Interviewer: The target is HPr, the phosphocarrier protein of the bacterial phosphotransferase system: MKRFEYTIKAADGIHARPAGILVNKALKYKCSISMKYGDKEANVKKLFALMKLGVKQNDKISLFFDGEDEEDAYAEITANIGENY

The starting design is a 93-residue minibinder: SRALRRLQALNLAAGGALQDLLELAREHAGQPISLSKIAEAEEQGTVEGWRRIVELLQERLREVIAAARPSEEFERKVREFRAHIARMEEILQ

Predicted structure:
Amino acid sequence: MKRFEYTIKAADGIHARPAGILVNKALKYKCSISMKYGDKEANVKKLFALMKLGVKQNDKISLFFDGEDEEDAYAEITANIGENY
Amino acid sequence: SRALRRLQALNLAAGGALQDLLELAREHAGQPISLSKIAEAEEQGTVEGWRRIVELLQERLREVIAAARPSEEFERKVREFRAHIARMEEILQ
């Protein structure tokens, strides 16, 4: 299992268009990919679950990657988050 | 399956178009539109769940149109959204 912590820099938080890009990348991997925000959790492969989290600028999130391809998913997903959020 | 992959791609495209419409409407609407029921239907992963997603997305579109002042960009996004929905409905027939 791999863990990634991040503080959102994007002014609009997690919006559907950048979230759609993130979800599309996550769908390539077999491992479980989840995002935790406070007491809420969402499967990163589900667009509307992800949007429902309501993550705003300056909010802290954690991602968890668990499965056989978790290292490749971690590398791609965390790079995308760092570049776009 | 090929049908499932198509539905997932169309859902992402429709979701993106809906978010763009929400951004265009927010100065007129005043209230965020709830996504809870769509997220619940998304989690089901069944044909019934997908039909429910389509129904809920169209309901959200009607709410956005009622709250917004139309512009050329807004109308283009409505057409884009409706095209994605029509393709989803076709797959679910």

Where do they meet?

Designer: On a mostly helical face of HPr. The binder's first helix lies against target His15, Ala16, Arg17, Val23, Asn24 and Leu47, while its second and third helices gather around target Phe48. Every structure and binding change here is computed, with no measurement to confirm it. Each round compares one swap with the reference, the best design so far.

Interviewer: Does the binder swap p.Ala39Leu raise, lower or preserve binding?

Designer: It lowers predicted binding. Ala39, in helix 2, rests against target Phe48, and with leucine no reliable pose emerges. The larger side chain may not fit.

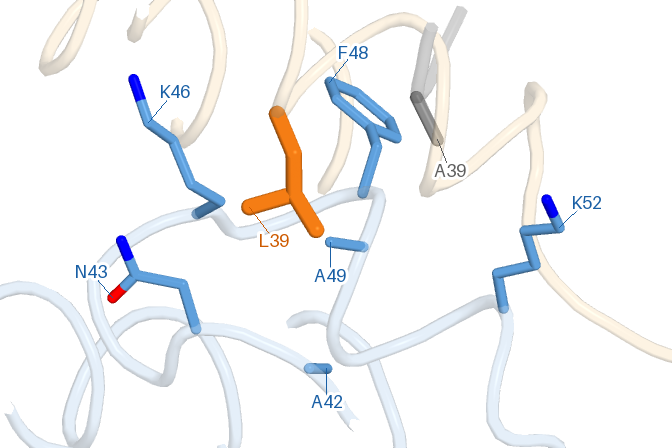
Binder p.Ala39Leu overlaid on the reference pose, old side chain gray and new orange, with target residues including Phe48, Ala49 and Lys52 in blue. Here and below, any dashes link polar atoms that lie close in one sampled model; the discussion ignores those that don't recur across predictions.

Interviewer: Verdict on p.Ala39Val?

Designer: Detrimental, by prediction. Valine is smaller than leucine, yet the binder again cannot be placed with confidence. Space beside target Phe48 seems tight, and valine also suits helices less well than alanine.

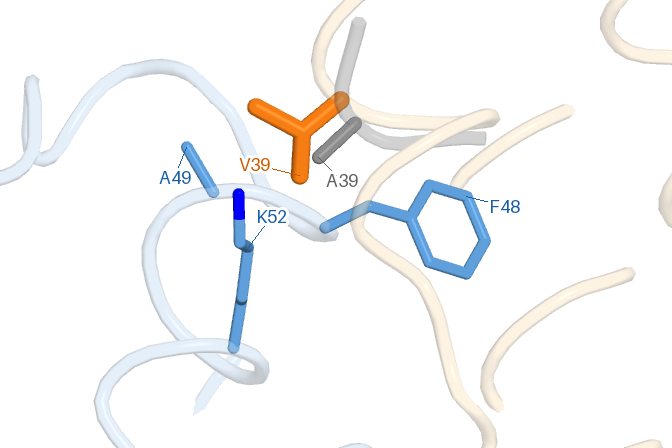
Binder p.Ala39Val overlaid on the reference pose, near target Phe48, Ala49 and Lys52.

Interviewer: Does p.Leu12Tyr strengthen binding?

Designer: No, computed binding gets weaker. Leu12, in helix 1, nestles against target Val23, Asn24 and Leu47. Tyrosine leaves the pose uncertain, perhaps because its long, hydroxyl-tipped ring fits that largely nonpolar patch poorly.

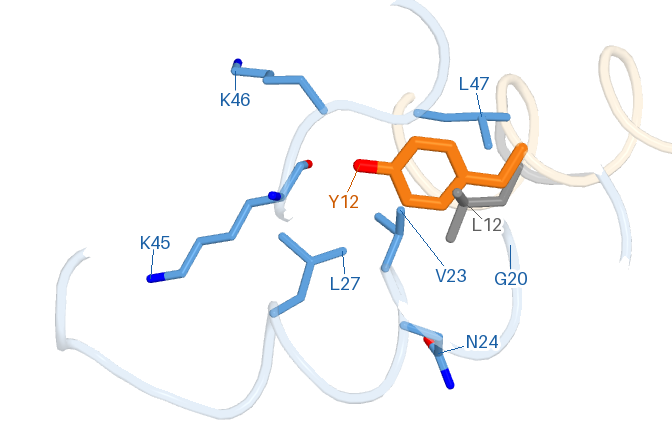
Binder p.Leu12Tyr overlaid on the reference pose, near target Val23, Asn24 and Leu47.

Interviewer: Any binding penalty from p.Glu42Gln?

Designer: Yes, a predicted penalty. Glu42, in helix 2, hydrogen-bonds to the backbone of target Leu47, Phe48 and Ala49. Glutamine has a similar shape but yields no dependable pose, suggesting that this stretch of backbone prefers a charged carboxylate, with two oxygens to accept hydrogen bonds.

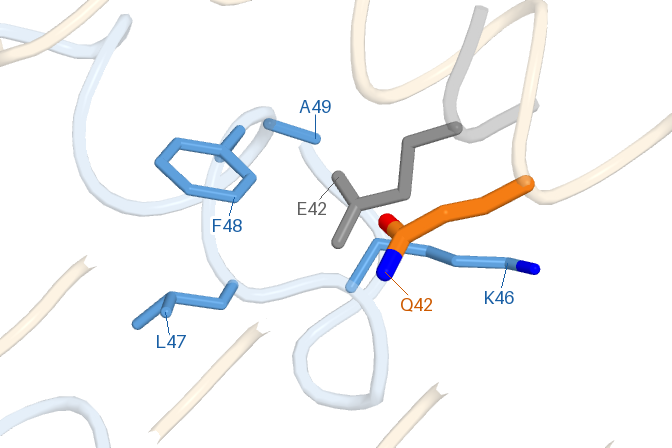
Binder p.Glu42Gln overlaid on the reference pose, near target Lys46 through Ala49.

Interviewer: Would p.Ile38Trp hurt the binder's grip?

Designer: Yes, it is expected to weaken binding. Ile38, in helix 2, leans on target Phe48, and tryptophan leaves the docking unresolved. Its bulk may be hard to accommodate in this design.

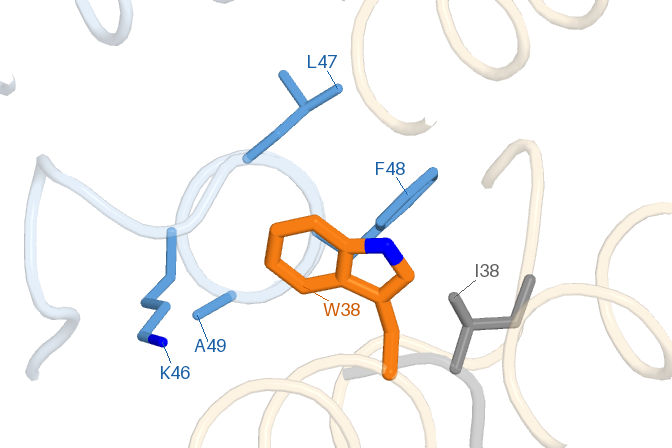
Binder p.Ile38Trp overlaid on the reference pose, near target Leu47 and Phe48.

Interviewer: Does p.Gly16Glu raise, lower or preserve binding?

Designer: It raises predicted binding and becomes the reference. Gly16, in helix 1, only grazes target Ala16 and Arg17, whereas glutamate lies along Arg17 and forms a salt bridge, the likely source of the gain. Binder Asp20 gives up its own bridge to that arginine, binder Lys77 no longer holds a like charge near it, and binder Gln19 gains a hydrogen bond to the target's Ala16 backbone.

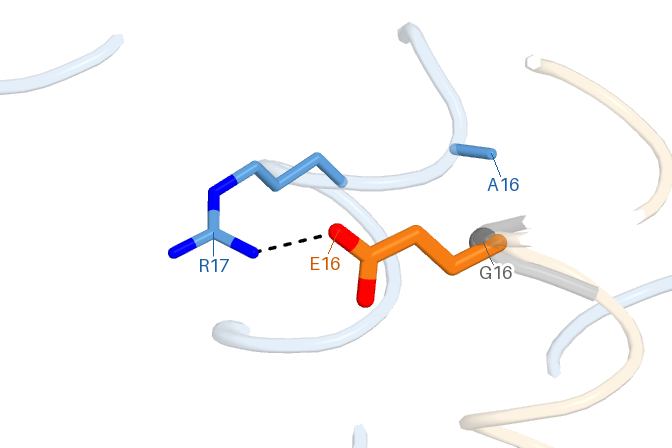
Binder p.Gly16Glu with target Ala16 and Arg17.

Interviewer: Verdict on p.Ala39Val in this reference?

Designer: Strongly detrimental, by prediction. Alanine's contact with target Phe48 again gives way to an uncertain pose, reinforcing the idea that this position needs a small residue.

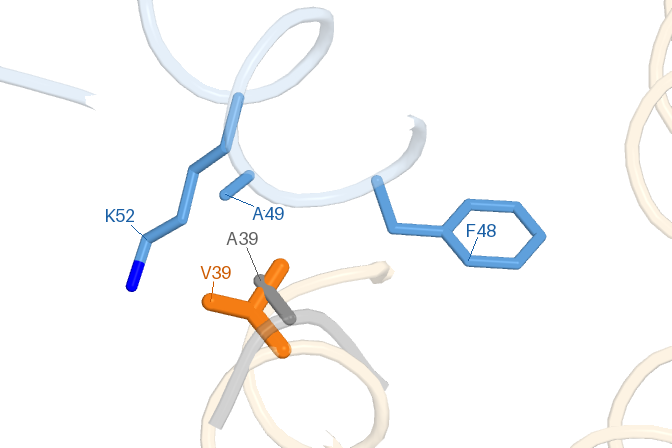
Binder p.Ala39Val with target Phe48, Ala49 and Lys52.

Interviewer: Does p.Gly15Ala strengthen binding?

Designer: No, modelled binding gets weaker. Gly15, in helix 1, skims target Ala16, Leu47 and Phe48. Alanine presses on Phe48 and binder Leu35 reaches target Lys52, but binder Gln19 loses its hydrogen bond. Even a methyl group may nudge the helix out of place.

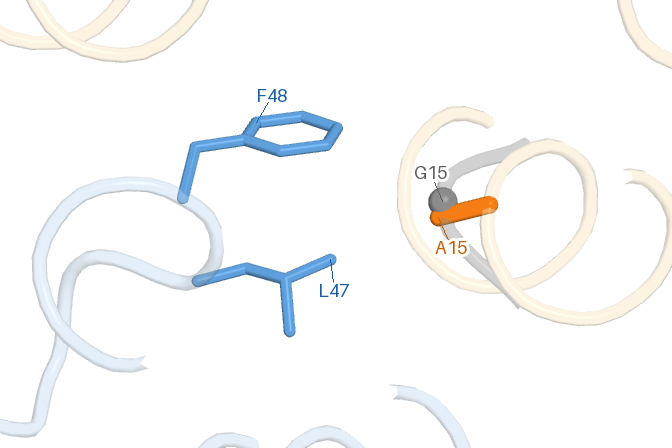
Binder p.Gly15Ala with target Leu47 and Phe48.

Interviewer: Any binding penalty from p.Gln8Met?

Designer: Yes, a computed penalty. Both side chains touch target Leu27 from helix 1, so the local contact doesn't explain it. Farther off, binder Gln19 loses its hydrogen bond, while binder Asp20 and Lys77 return to target Arg17.

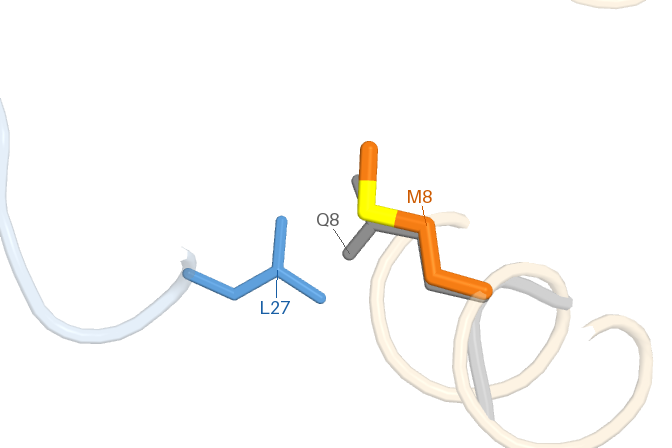
Binder p.Gln8Met with target Leu27.

Interviewer: Would p.Glu43Ala hurt the grip?

Designer: No, binding is expected to hold steady. Glu43, in helix 2, only brushes target Asn43, Lys46 and Ala49, and alanine makes no lasting contact, so little seems lost. Neutral swaps are not carried forward.

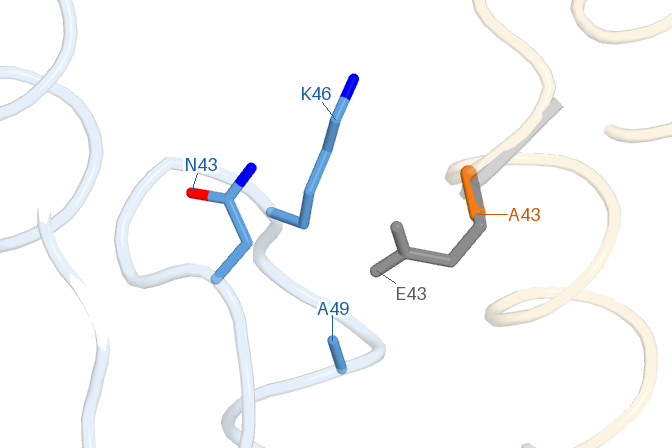
Binder p.Glu43Ala with target Asn43, Lys46 and Ala49.

Interviewer: Does p.Ser36Ala raise, lower or preserve binding?

Designer: It preserves predicted binding. Either residue sits against target Lys52 from helix 2, so serine's hydroxyl appears dispensable.

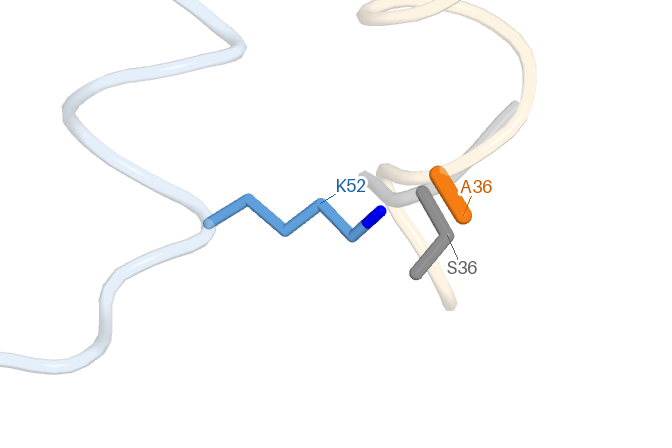
Binder p.Ser36Ala with target Lys52.

Interviewer: Verdict on p.Gln19Asp?

Designer: Neutral, as modelled. At this helix 1 position, aspartate keeps the packing and hydrogen bond with target Ala16 but loses touch with target His15. Binder Asp20 and Lys77 both approach target Arg17 again, their attraction and repulsion possibly offsetting each other.

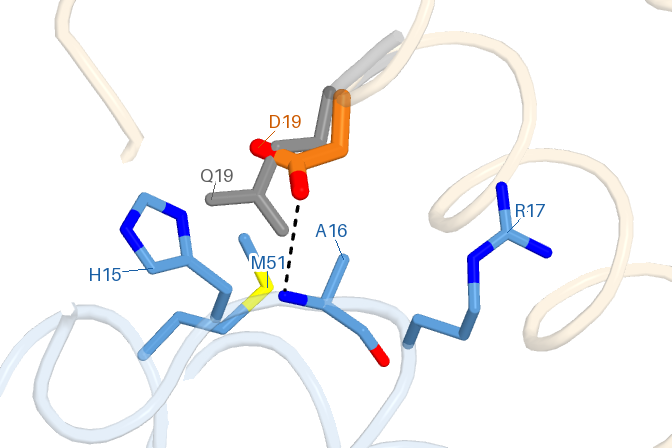
Binder p.Gln19Asp with target His15, Ala16, Arg17 and Met51.

Interviewer: Does p.Leu12Asp strengthen binding?

Designer: No, predicted binding gets much weaker, and no trustworthy pose remains. Aspartate puts a short, charged group where leucine meets target Val23, Asn24 and Leu47. Stripping water from a charge in such surroundings is probably costly.

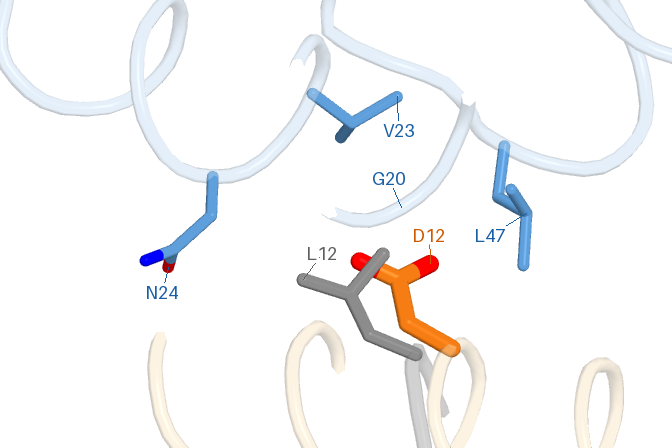
Binder p.Leu12Asp overlaid on the reference pose, near target Val23, Asn24 and Leu47.

Interviewer: Any binding penalty from p.Asp20Leu?

Designer: None; it's a large predicted bonus, and this becomes the reference. Neither residue at this helix 1 position holds a steady contact with HPr, so direct contacts don't explain it. The pose shifts, however. Binder Leu4 and Leu7 reach target Leu27, and the backbone of binder Gln8 hydrogen-bonds to target Asn24. Meanwhile binder Leu12 leaves target Val23 and Leu47, and binder Gln19 stops resting on target Ala16. Leucine favors helices more than aspartate does, and may help helix 1 settle differently.

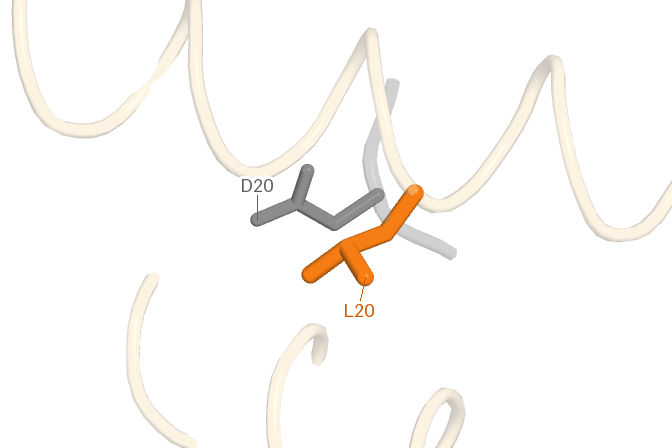
Binder p.Asp20Leu, with no target residue close enough to draw.

Interviewer: Would p.Ala14Met hurt the grip?

Designer: Yes, it is expected to weaken binding greatly. Ala14, in helix 1, touches target Phe48. Methionine reaches target Leu47 as well, but binder Trp50 and Leu57, in helix 3, lose Phe48. The longer chain seems to crowd its neighbors off the ring.

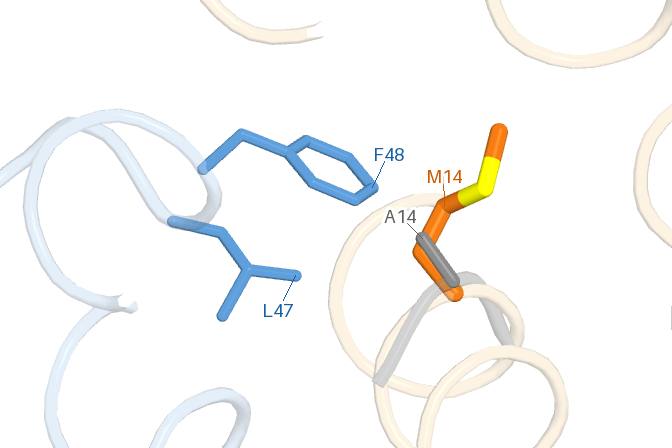
Binder p.Ala14Met with target Leu47 and Phe48.

Interviewer: In this reference, does p.Ile38Trp raise, lower or preserve binding?

Designer: It preserves computed binding. Tryptophan keeps isoleucine's contact with target Phe48, though binder Leu57 loses its own. The same swap is unfavorable in the starting design, so the shifted pose may offer more room.

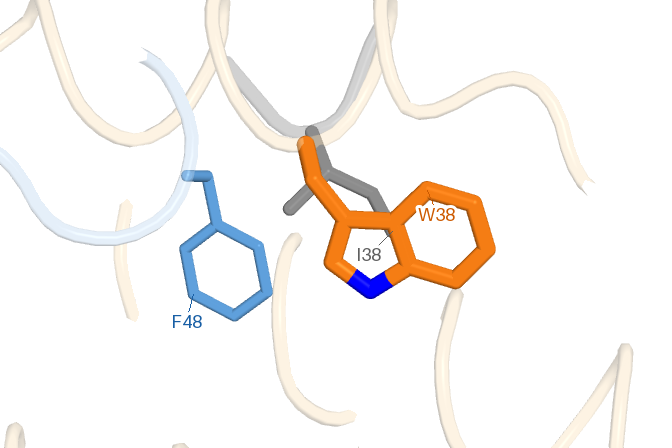
Binder p.Ile38Trp with target Phe48.

Interviewer: Verdict on p.Gln8Tyr?

Designer: Neutral, by prediction. The binder's backbone still bonds to target Asn24, but glutamine's side-chain hydrogen bond to that residue goes. Tyrosine picks up target Leu27 as binder Leu4 lets go of it, apparently an even trade.

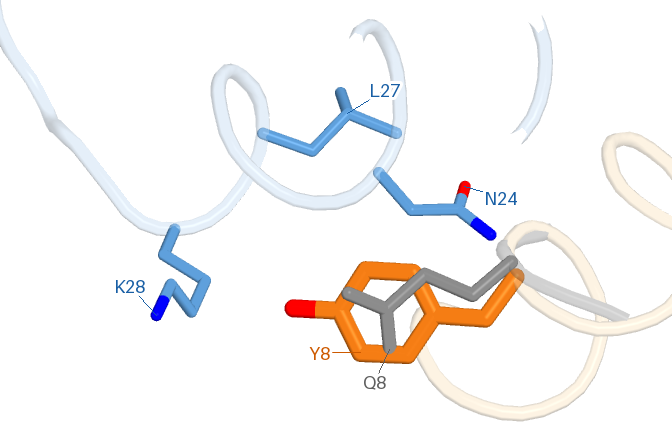
Binder p.Gln8Tyr with target Asn24, Leu27 and Lys28.

Interviewer: Does p.Glu43Asp strengthen binding?

Designer: No, modelled binding stays about the same. Both acids only skim target Lys46. Together with the alanine round, that suggests a peripheral position.

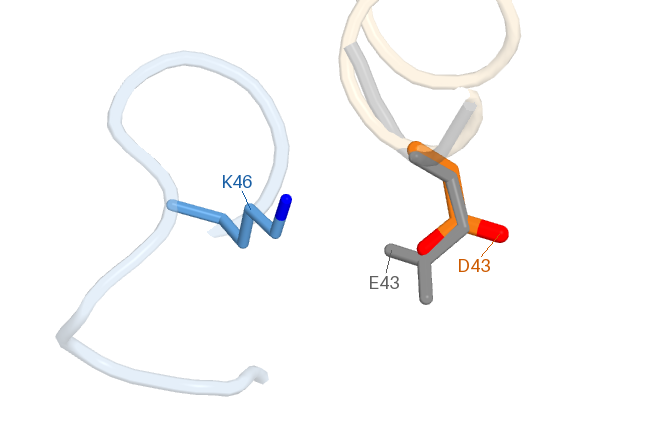
Binder p.Glu43Asp with target Lys46.

Interviewer: Any binding penalty from p.Gln8Met in this reference?

Designer: None predicted, and no bonus either. Methionine loses the side-chain hydrogen bond to target Asn24 but keeps the packing and the bond from its own backbone. That backbone bond is absent from the earlier pose, which may be why the swap is tolerated only now.

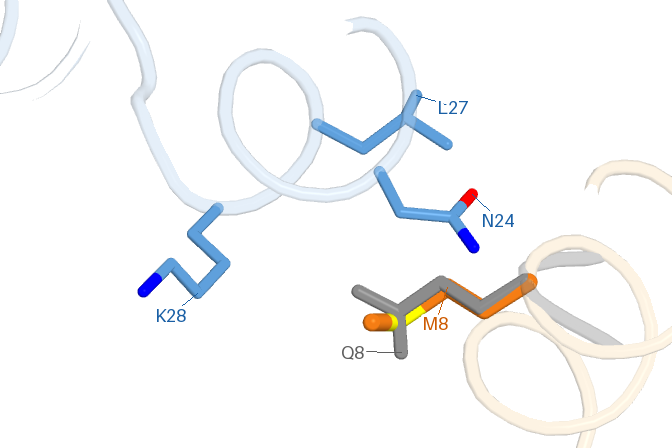
Binder p.Gln8Met with target Asn24, Leu27 and Lys28.

Interviewer: Which design comes out best overall?

Designer: The one carrying p.Gly16Glu and p.Asp20Leu, predicted to bind far better than the start, with a confidently modelled interface: SRALRRLQALNLAAGEALQLLLELAREHAGQPISLSKIAEAEEQGTVEGWRRIVELLQERLREVIAAARPSEEFERKVREFRAHIARMEEILQ

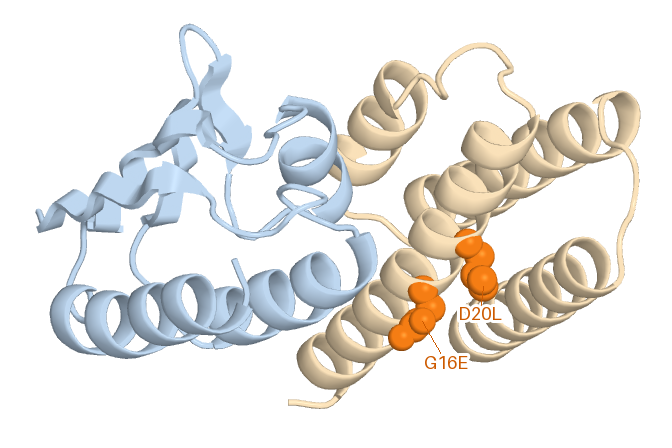
The final complex, target pale blue and binder pale orange, with the side chains from p.Gly16Glu and p.Asp20Leu as orange spheres.

Interviewer: What does this target want from a binder?

Designer: The predictions favor a snug nonpolar pocket for target Phe48, built from binder Ala14, Leu18, Ile38, Ala39, Trp50, Ile53 and Leu57. Beside it, binder Leu35 covers target Met51 and Lys52. They also favor two glutamates on the binder: Glu42 to hydrogen-bond to the target backbone from Leu47 to Ala49, and Glu16 to pair with target Arg17.

Along helix 1, they prefer leucine to aspartate at position 20, apparently for an indirect reason. In the resulting pose, binder Leu4 and Leu7 cover target Leu27, and binder Leu12 meets target Ile21. Amide side chains supply hydrogen bonds, from binder Gln8 and Asn11 to target Asn24, and from binder Gln19 to target His15 and the Arg17 backbone.

Interviewer: And what should a binder avoid?

Designer: The predictions disfavor extra bulk at binder positions 14, 15 and 39, even when it adds a contact, and glutamine in place of the acid at 42. They also disfavor tyrosine and especially aspartate at 12, at least before the pose shifts. Positions 36 and 43 accept the modest swaps tried, while tolerance at 8 and 38 depends on the rest of the design, so avoid assuming that a swap behaves the same way in every pose.